# Tuning a minibinder against PhoP, one mutation at a time

The target is the alkaline phosphatase synthesis transcriptional regulatory protein PhoP from an unclassified Phycisphaerae bacterium, and the sequence may cover just one domain.

Target sequence: MKRILICDDERHVIEGLRFLLRGPERVIVTAADGVEGQQRFTDQTPDLLITDVMMPRMSGLELVAWVRRQPRLTGLPIVILTAKGQAQDAEAAQNMWGAVVMAKPFDPNQLRERVAAMLEGAPCAAAKSR

The 72-residue starting binder: GPSEEAKRKHKRDFEAAQARHLKKQADKSGLDVADFPDNDAVEAAMPPEYVDAFEEEMAGEFERLYDKYFRQ

The two are predicted to dock like this:
């Protein structure tokens, strides 16, 4: 059973991603911001994190930084969804934290395929190349 | 990025589709959505084959509506 945590402050986007990414042997857990995202890690560590950048209280980049500072989570697959105007911040997160970055609007099929590969234990290409 | 209007229309249409498809599958499974506090409770009560059908319908709706409002 693989646990996917989705963090985004737009509820209908969270729900859409939940439907898009649901599959056998998967549990989707959601958070509306980074603080709630941290709580989900405390409740039960996810196998994959998908987070938006701009969220209230705690940004997705702050959440990723917090995750990566925990030694047991250094290998956790992370996908960051970013608007085109945030490319510089996302590139920094990719280089510093080893996260996969996908620009919005994203291709739903590409996201589905990337998540499947990451959950199957294949190292993400961004993490390996860094 | 997309306009605030596109986001609002996407949200409205997606939530309307969700309610419609959930009711349809719940009805087929013998459940009345009015007996439940929210959509999550309905999904948890539906037999797996109806949940699978509902989710497949909604994955398609998300892709279609995302393309409609946010592509180009």

The site on the target includes a helical stretch from Arg11 to Leu20, the loop residue Arg22, a loop from Lys104 to Asp107, and the helical Pro108 and Arg112. All structures and binding effects here are model predictions, and experiments might show something different.

Each mutant is compared with the parent sequence, meaning the best design so far. Mutations are always in the binder.

## 1. Threonine in place of Phe14

Threonine in place of Phe14 is predicted to reduce affinity. In the parent sequence, this helix 1 phenylalanine lies against the target's His12, Glu15, Gly16 and Phe19. The mutant cannot be placed reliably on the target, so its contacts are unknown. A small polar side chain probably cannot cover the surface that the ring does.

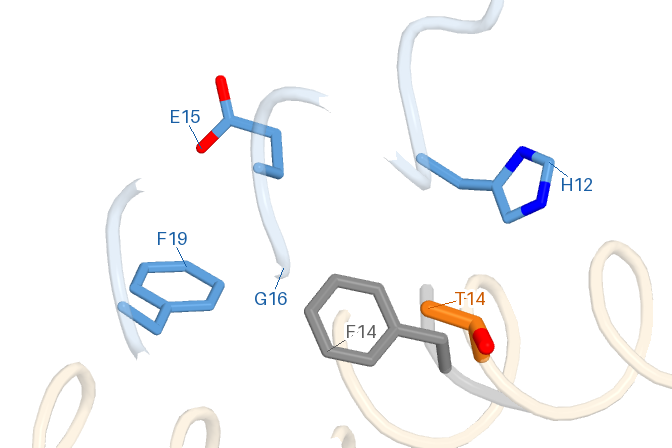
Threonine (orange) in place of Phe14 (gray), with the target's His12, Glu15, Gly16 and Phe19 in blue. These views use one predicted model apiece and draw its polar contacts as dashes; the text counts only contacts that most of the models share.

## 2. Serine in place of Ala59

If the binder takes on serine in place of Ala59, its engagement with the target will likely be preserved. The helix 3 alanine only grazes the target's Phe19 and Leu20, while serine rests against Phe19. Elsewhere, the salt bridge from binder Lys7 to target Glu10 disappears. Serine is scarcely larger than alanine, which may explain the tolerance. The parent sequence stays.

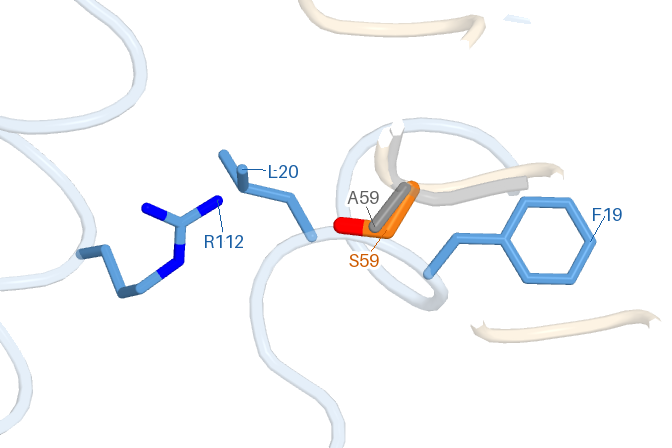
Serine in place of Ala59, near the target's Phe19, Leu20 and Arg112.

## 3. Phenylalanine in place of Met58

If you put phenylalanine in place of Met58, predicted binding goes down sharply. The methionine, on helix 3, sits against the target's Phe19, and the mutant yields no trustworthy complex. Pairing aromatic rings can look attractive, but a rigid ring may not fit a space that flexible methionine can adapt to.

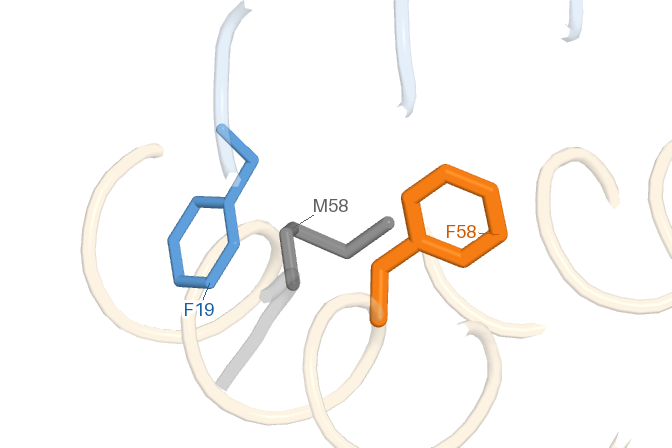
Phenylalanine in place of Met58, beside the target's Phe19.

## 4. Tryptophan in place of Met58

For tryptophan in place of Met58, the model indicates severely impaired binding. The methionine's contact with target Phe19 again gives way to an uncertain binding arrangement. Both aromatic replacements are hydrophobic, so their shared result suggests that shape and flexibility matter at this position. Methionine remains.

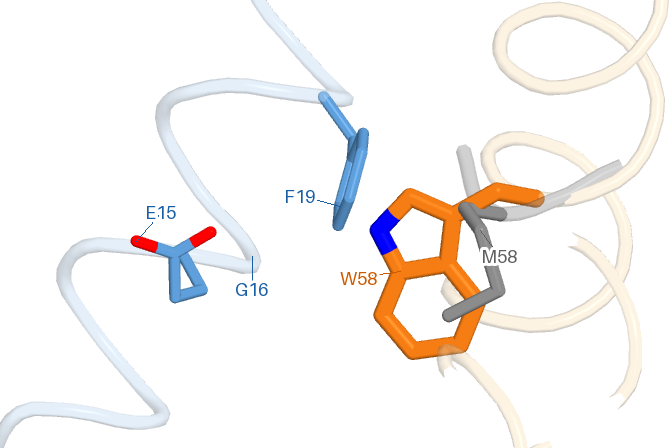
Tryptophan in place of Met58, overlaid on the parent's pose, with the target's Glu15, Gly16 and Phe19.

## 5. Arginine in place of Phe62

With arginine in place of Phe62, the complex is expected to form much less readily. The helix 3 phenylalanine nestles against the target's Gly16, Leu20 and Phe106, whereas the mutant has no dependable docking position. Burying a charge on this nonpolar patch would plausibly cost much of its hydration with little in return.

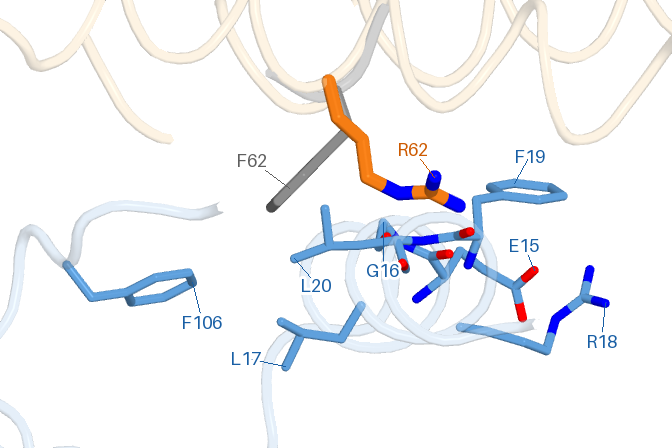
Arginine in place of Phe62, overlaid on the parent's pose, with target residues including Gly16, Phe19, Leu20 and Phe106.

## 6. Glutamate in place of Asp27

Glutamate in place of Asp27 is a large predicted improvement. Neither side chain at this helix 1 position makes a lasting contact with the target. Elsewhere, binder Phe62 gains contact with target Pro108 and binder Tyr66 with target Asp107, while binder Lys7 loses its salt bridge to target Glu10.

Glutamate generally suits helices better than aspartate, so it may steady the fold, but the contacts do not establish a cause. This mutant becomes the parent sequence.

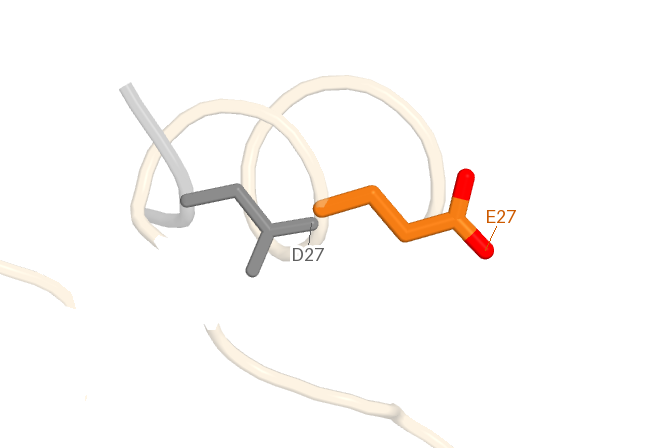
Glutamate in place of Asp27, with no target residue near enough to draw.

## 7. Aspartate in place of Ala6

Aspartate in place of Ala6 is predicted to be strongly affinity-reducing. This helix 1 position has no persistent target contact in either form. Binder His10 gains packing and a hydrogen bond with target His12, but binder Phe14 loses touch with that histidine. The salt bridges from binder Asp40 to target Arg11 and from binder Glu43 to target Arg18 also break. Aspartate favors helices much less than alanine and might disturb the binder's shape, so Ala6 stays.

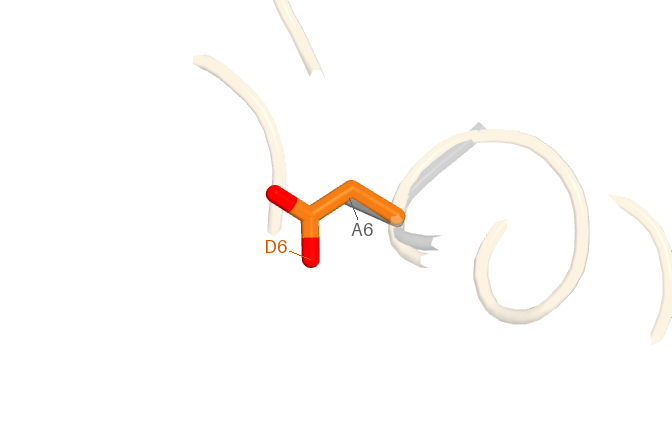
Aspartate in place of Ala6, with the parent overlaid on the mutant's pose and no target residue close enough to show.

## 8. Tryptophan in place of Phe70

If the binder takes on tryptophan in place of Phe70, its engagement will likely be greatly impaired. Late in helix 3, phenylalanine rests on the target's Pro105, while tryptophan merely brushes Val13 and Pro105.

Binder His10, Phe62 and Glu63 gain contacts with target His12, Leu17 and Leu20, respectively. However, binder Asp40 loses its salt bridge to target Arg11, and binder Glu43 and Glu55 lose theirs to target Arg18. The larger ring seems to shift the interface at the expense of these charge pairs.

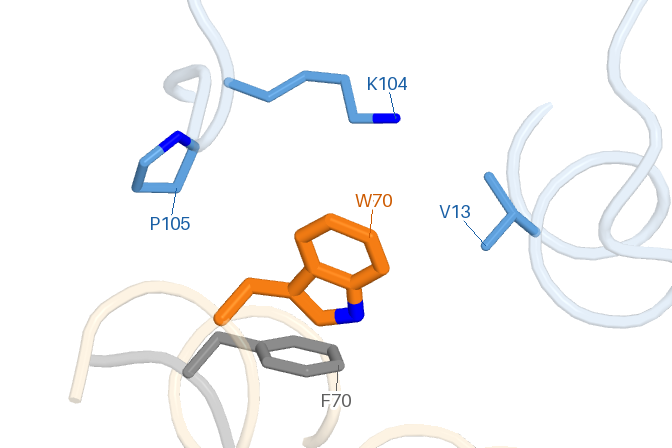
Tryptophan in place of Phe70, with the parent overlaid on the mutant's pose, near the target's Val13, Lys104 and Pro105.

## 9. Tryptophan in place of Phe62

If you put tryptophan in place of Phe62, predicted binding goes up. In the current parent sequence, phenylalanine contacts the target's Gly16, Phe106 and Pro108. Tryptophan keeps these and also reaches Leu20, although binder Phe14 loses contact with target His12.

Glycine has no side chain, so target Gly16 may leave room for a broad ring. Together with the arginine result, this suggests that the patch rewards aromatic surface and disfavors charge. The parent sequence now carries Glu27 and Trp62.

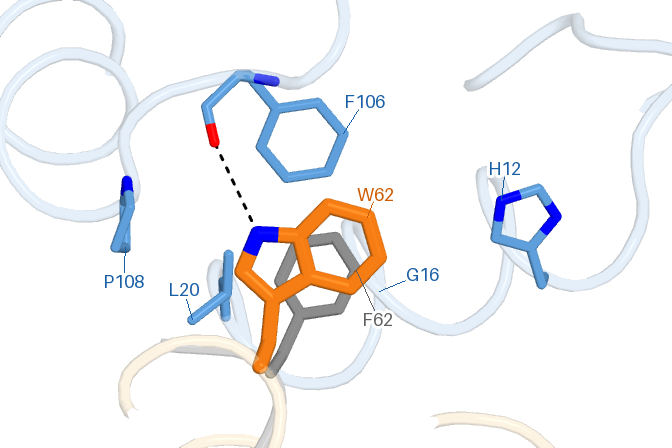
Tryptophan in place of Phe62, among the target's His12, Gly16, Leu20, Phe106 and Pro108.

## 10. Phenylalanine in place of His10

For phenylalanine in place of His10, the model indicates essentially unaltered binding. This helix 1 histidine has no steady partner on the target in the current parent sequence, whereas phenylalanine leans on target His12. The added contact may be too exposed to contribute much, and the mutation is not kept.

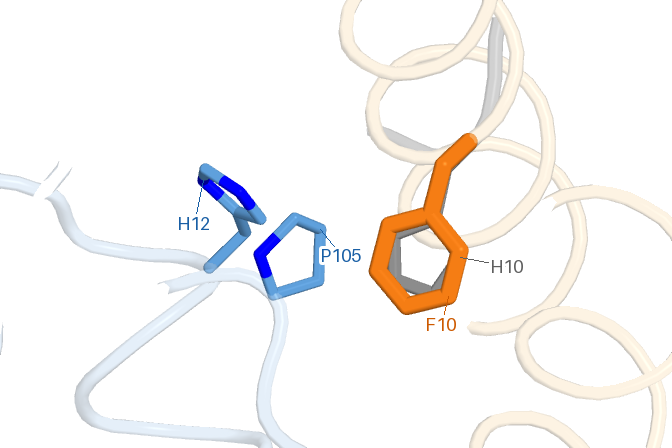
Phenylalanine in place of His10, near the target's His12 and Pro105.

## 11. Isoleucine in place of Gln18

With isoleucine in place of Gln18, the complex is expected to form about as readily. The helix 1 glutamine hydrogen-bonds to target Glu15 and lies against target Phe19. Isoleucine touches both but cannot make that hydrogen bond. Nonpolar contact perhaps offsets the loss, and glutamine is retained.

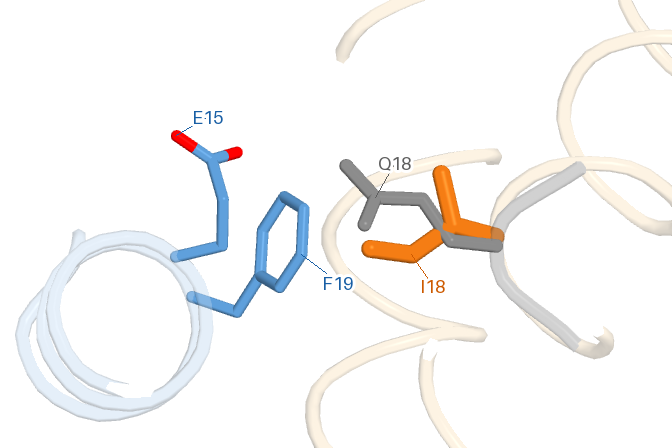
Isoleucine in place of Gln18, beside the target's Glu15 and Phe19.

## 12. Lysine in place of Asp52

Lysine in place of Asp52 is predicted to be a neutral change. The helix 3 aspartate forms a salt bridge with target Arg22, while lysine finds no regular partner on the target. Exposed salt bridges often add little because water competes for both charges, which may be the case here. The parent sequence is unchanged.

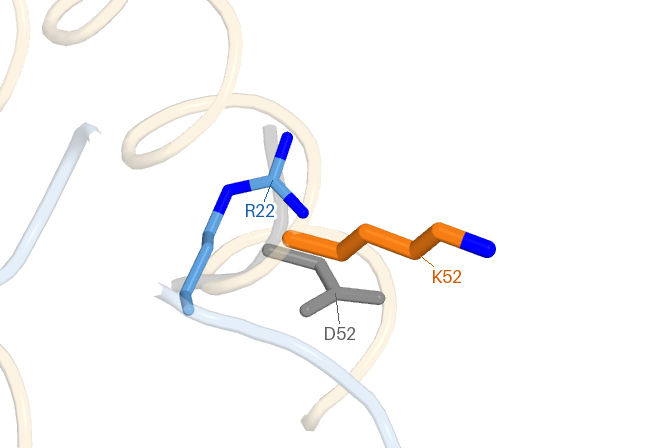
Lysine in place of Asp52, with the target's Arg22.

## 13. Leucine in place of Glu43

Leucine in place of Glu43 is predicted to lower affinity. The helix 2 glutamate pairs with target Arg18, although it also sits near the like charge of target Glu15. Leucine makes no sustained target contact. The salt bridge apparently outweighs the repulsion, and it seems to matter more than the one made by binder Asp52.

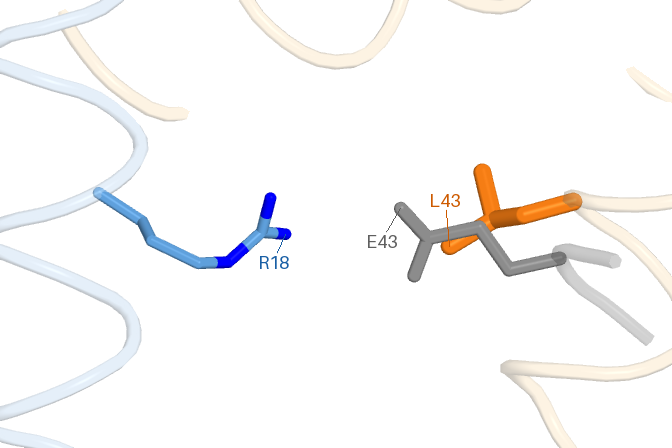
Leucine in place of Glu43, with the target's Arg18.

## 14. Methionine in place of Ala59

If the binder takes on methionine in place of Ala59, its engagement will likely be impaired. Alanine now fits against both Phe19 and Leu20 of the target, but methionine keeps only Leu20. Extra hydrophobic bulk does not ensure better packing, and the lost Phe19 contact, which serine maintains, may account for the decline.

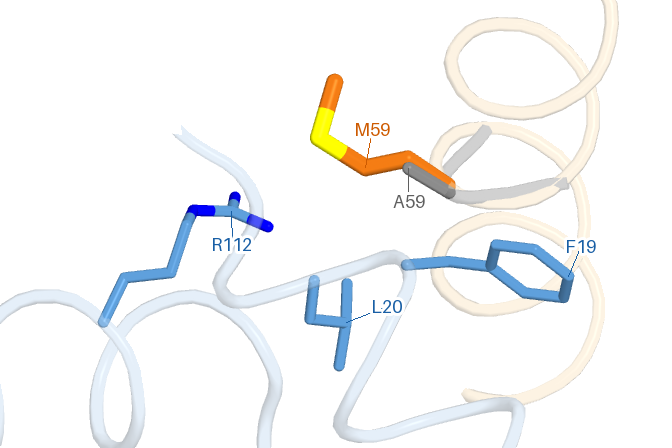
Methionine in place of Ala59, near the target's Phe19, Leu20 and Arg112.

## 15. Glutamate in place of Ala59

If you put glutamate in place of Ala59, predicted binding stays about where it is. Glutamate keeps alanine's contacts with target Phe19 and Leu20, lies along target Arg112, and forms salt bridges with Arg22 and Arg112.

Size alone therefore cannot explain the methionine result, and both tolerated replacements touch Phe19. The new charge pairs may only repay the cost of partly dehydrating the glutamate. Alanine stays.

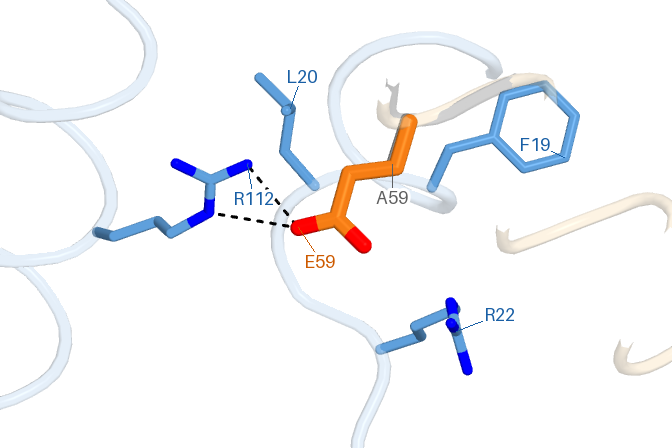
Glutamate in place of Ala59, with the target's Phe19, Leu20, Arg22 and Arg112.

## 16. Valine in place of Tyr66

For valine in place of Tyr66, the model indicates greatly impaired binding. The helix 3 tyrosine spreads across the target's Pro105, Phe106, Asp107 and Pro108. Valine only skims Pro105 and Phe106. It is probably too short to cover this surface, and its branched shape is also less suited to a helix.

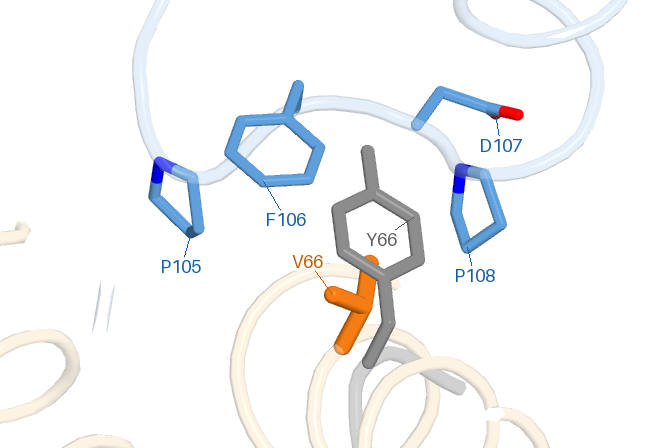
Valine in place of Tyr66, facing the target's Pro105, Phe106, Asp107 and Pro108.

## 17. Methionine in place of Glu15

With methionine in place of the binder's Glu15, the complex is expected to form about as readily. The helix 1 glutamate hardly reaches target His12, while methionine settles against it. As at binder position 10, added contact with this histidine brings no clear predicted benefit, and the mutation is not carried forward.

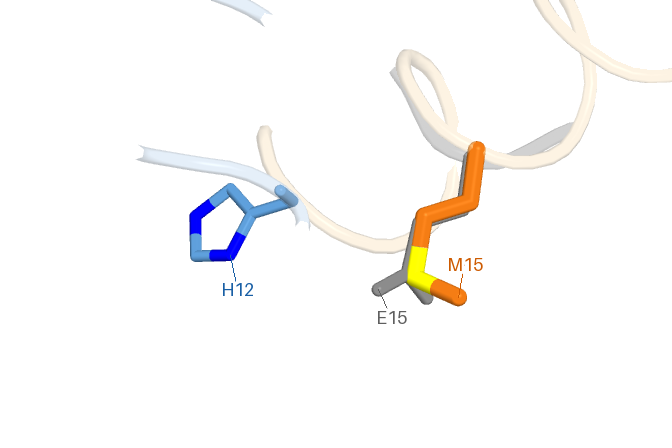
Methionine in place of the binder's Glu15, beside the target's His12.

## The final design and what the target wants

The best design carries glutamate in place of Asp27 and tryptophan in place of Phe62. It is predicted to bind far better than the starting binder, and its interface is modelled with confidence.

Final sequence: GPSEEAKRKHKRDFEAAQARHLKKQAEKSGLDVADFPDNDAVEAAMPPEYVDAFEEEMAGEWERLYDKYFRQ

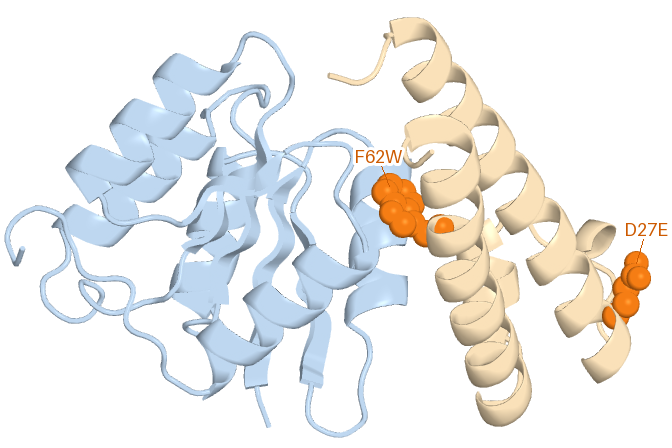
The final complex, with the target in pale blue, the binder in pale orange, and the mutated Glu27 and Trp62 side chains as orange spheres.

The predictions favor a hydrophobic core with each side chain matched to its space. Around the target's Phe19, that means the binder's aromatic Phe14, flexible Met58 and an alanine at 59, where serine and glutamate are also tolerated. Binder Trp62 covers the target's Gly16, Leu20, Phe106 and Pro108, while binder Tyr66 and Phe70 lie on the surface around target Pro105.

At the rim, the predictions favor keeping binder Glu43 opposite target Arg18. Binder Asp40, Glu55 and Glu63 also pair with target arginines, and binder Arg71 with target Asp107, though none is tested directly. Extra packing on target His12 or extra salt bridges from binder position 59 offer little. Away from the interface, helix-friendly Ala6 and Glu27 are preferred to aspartate.

The models argue against small side chains at binder positions 14 and 66, aromatic rings at 58, methionine at 59, arginine at 62, tryptophan at 70 and the loss of the acid at 43.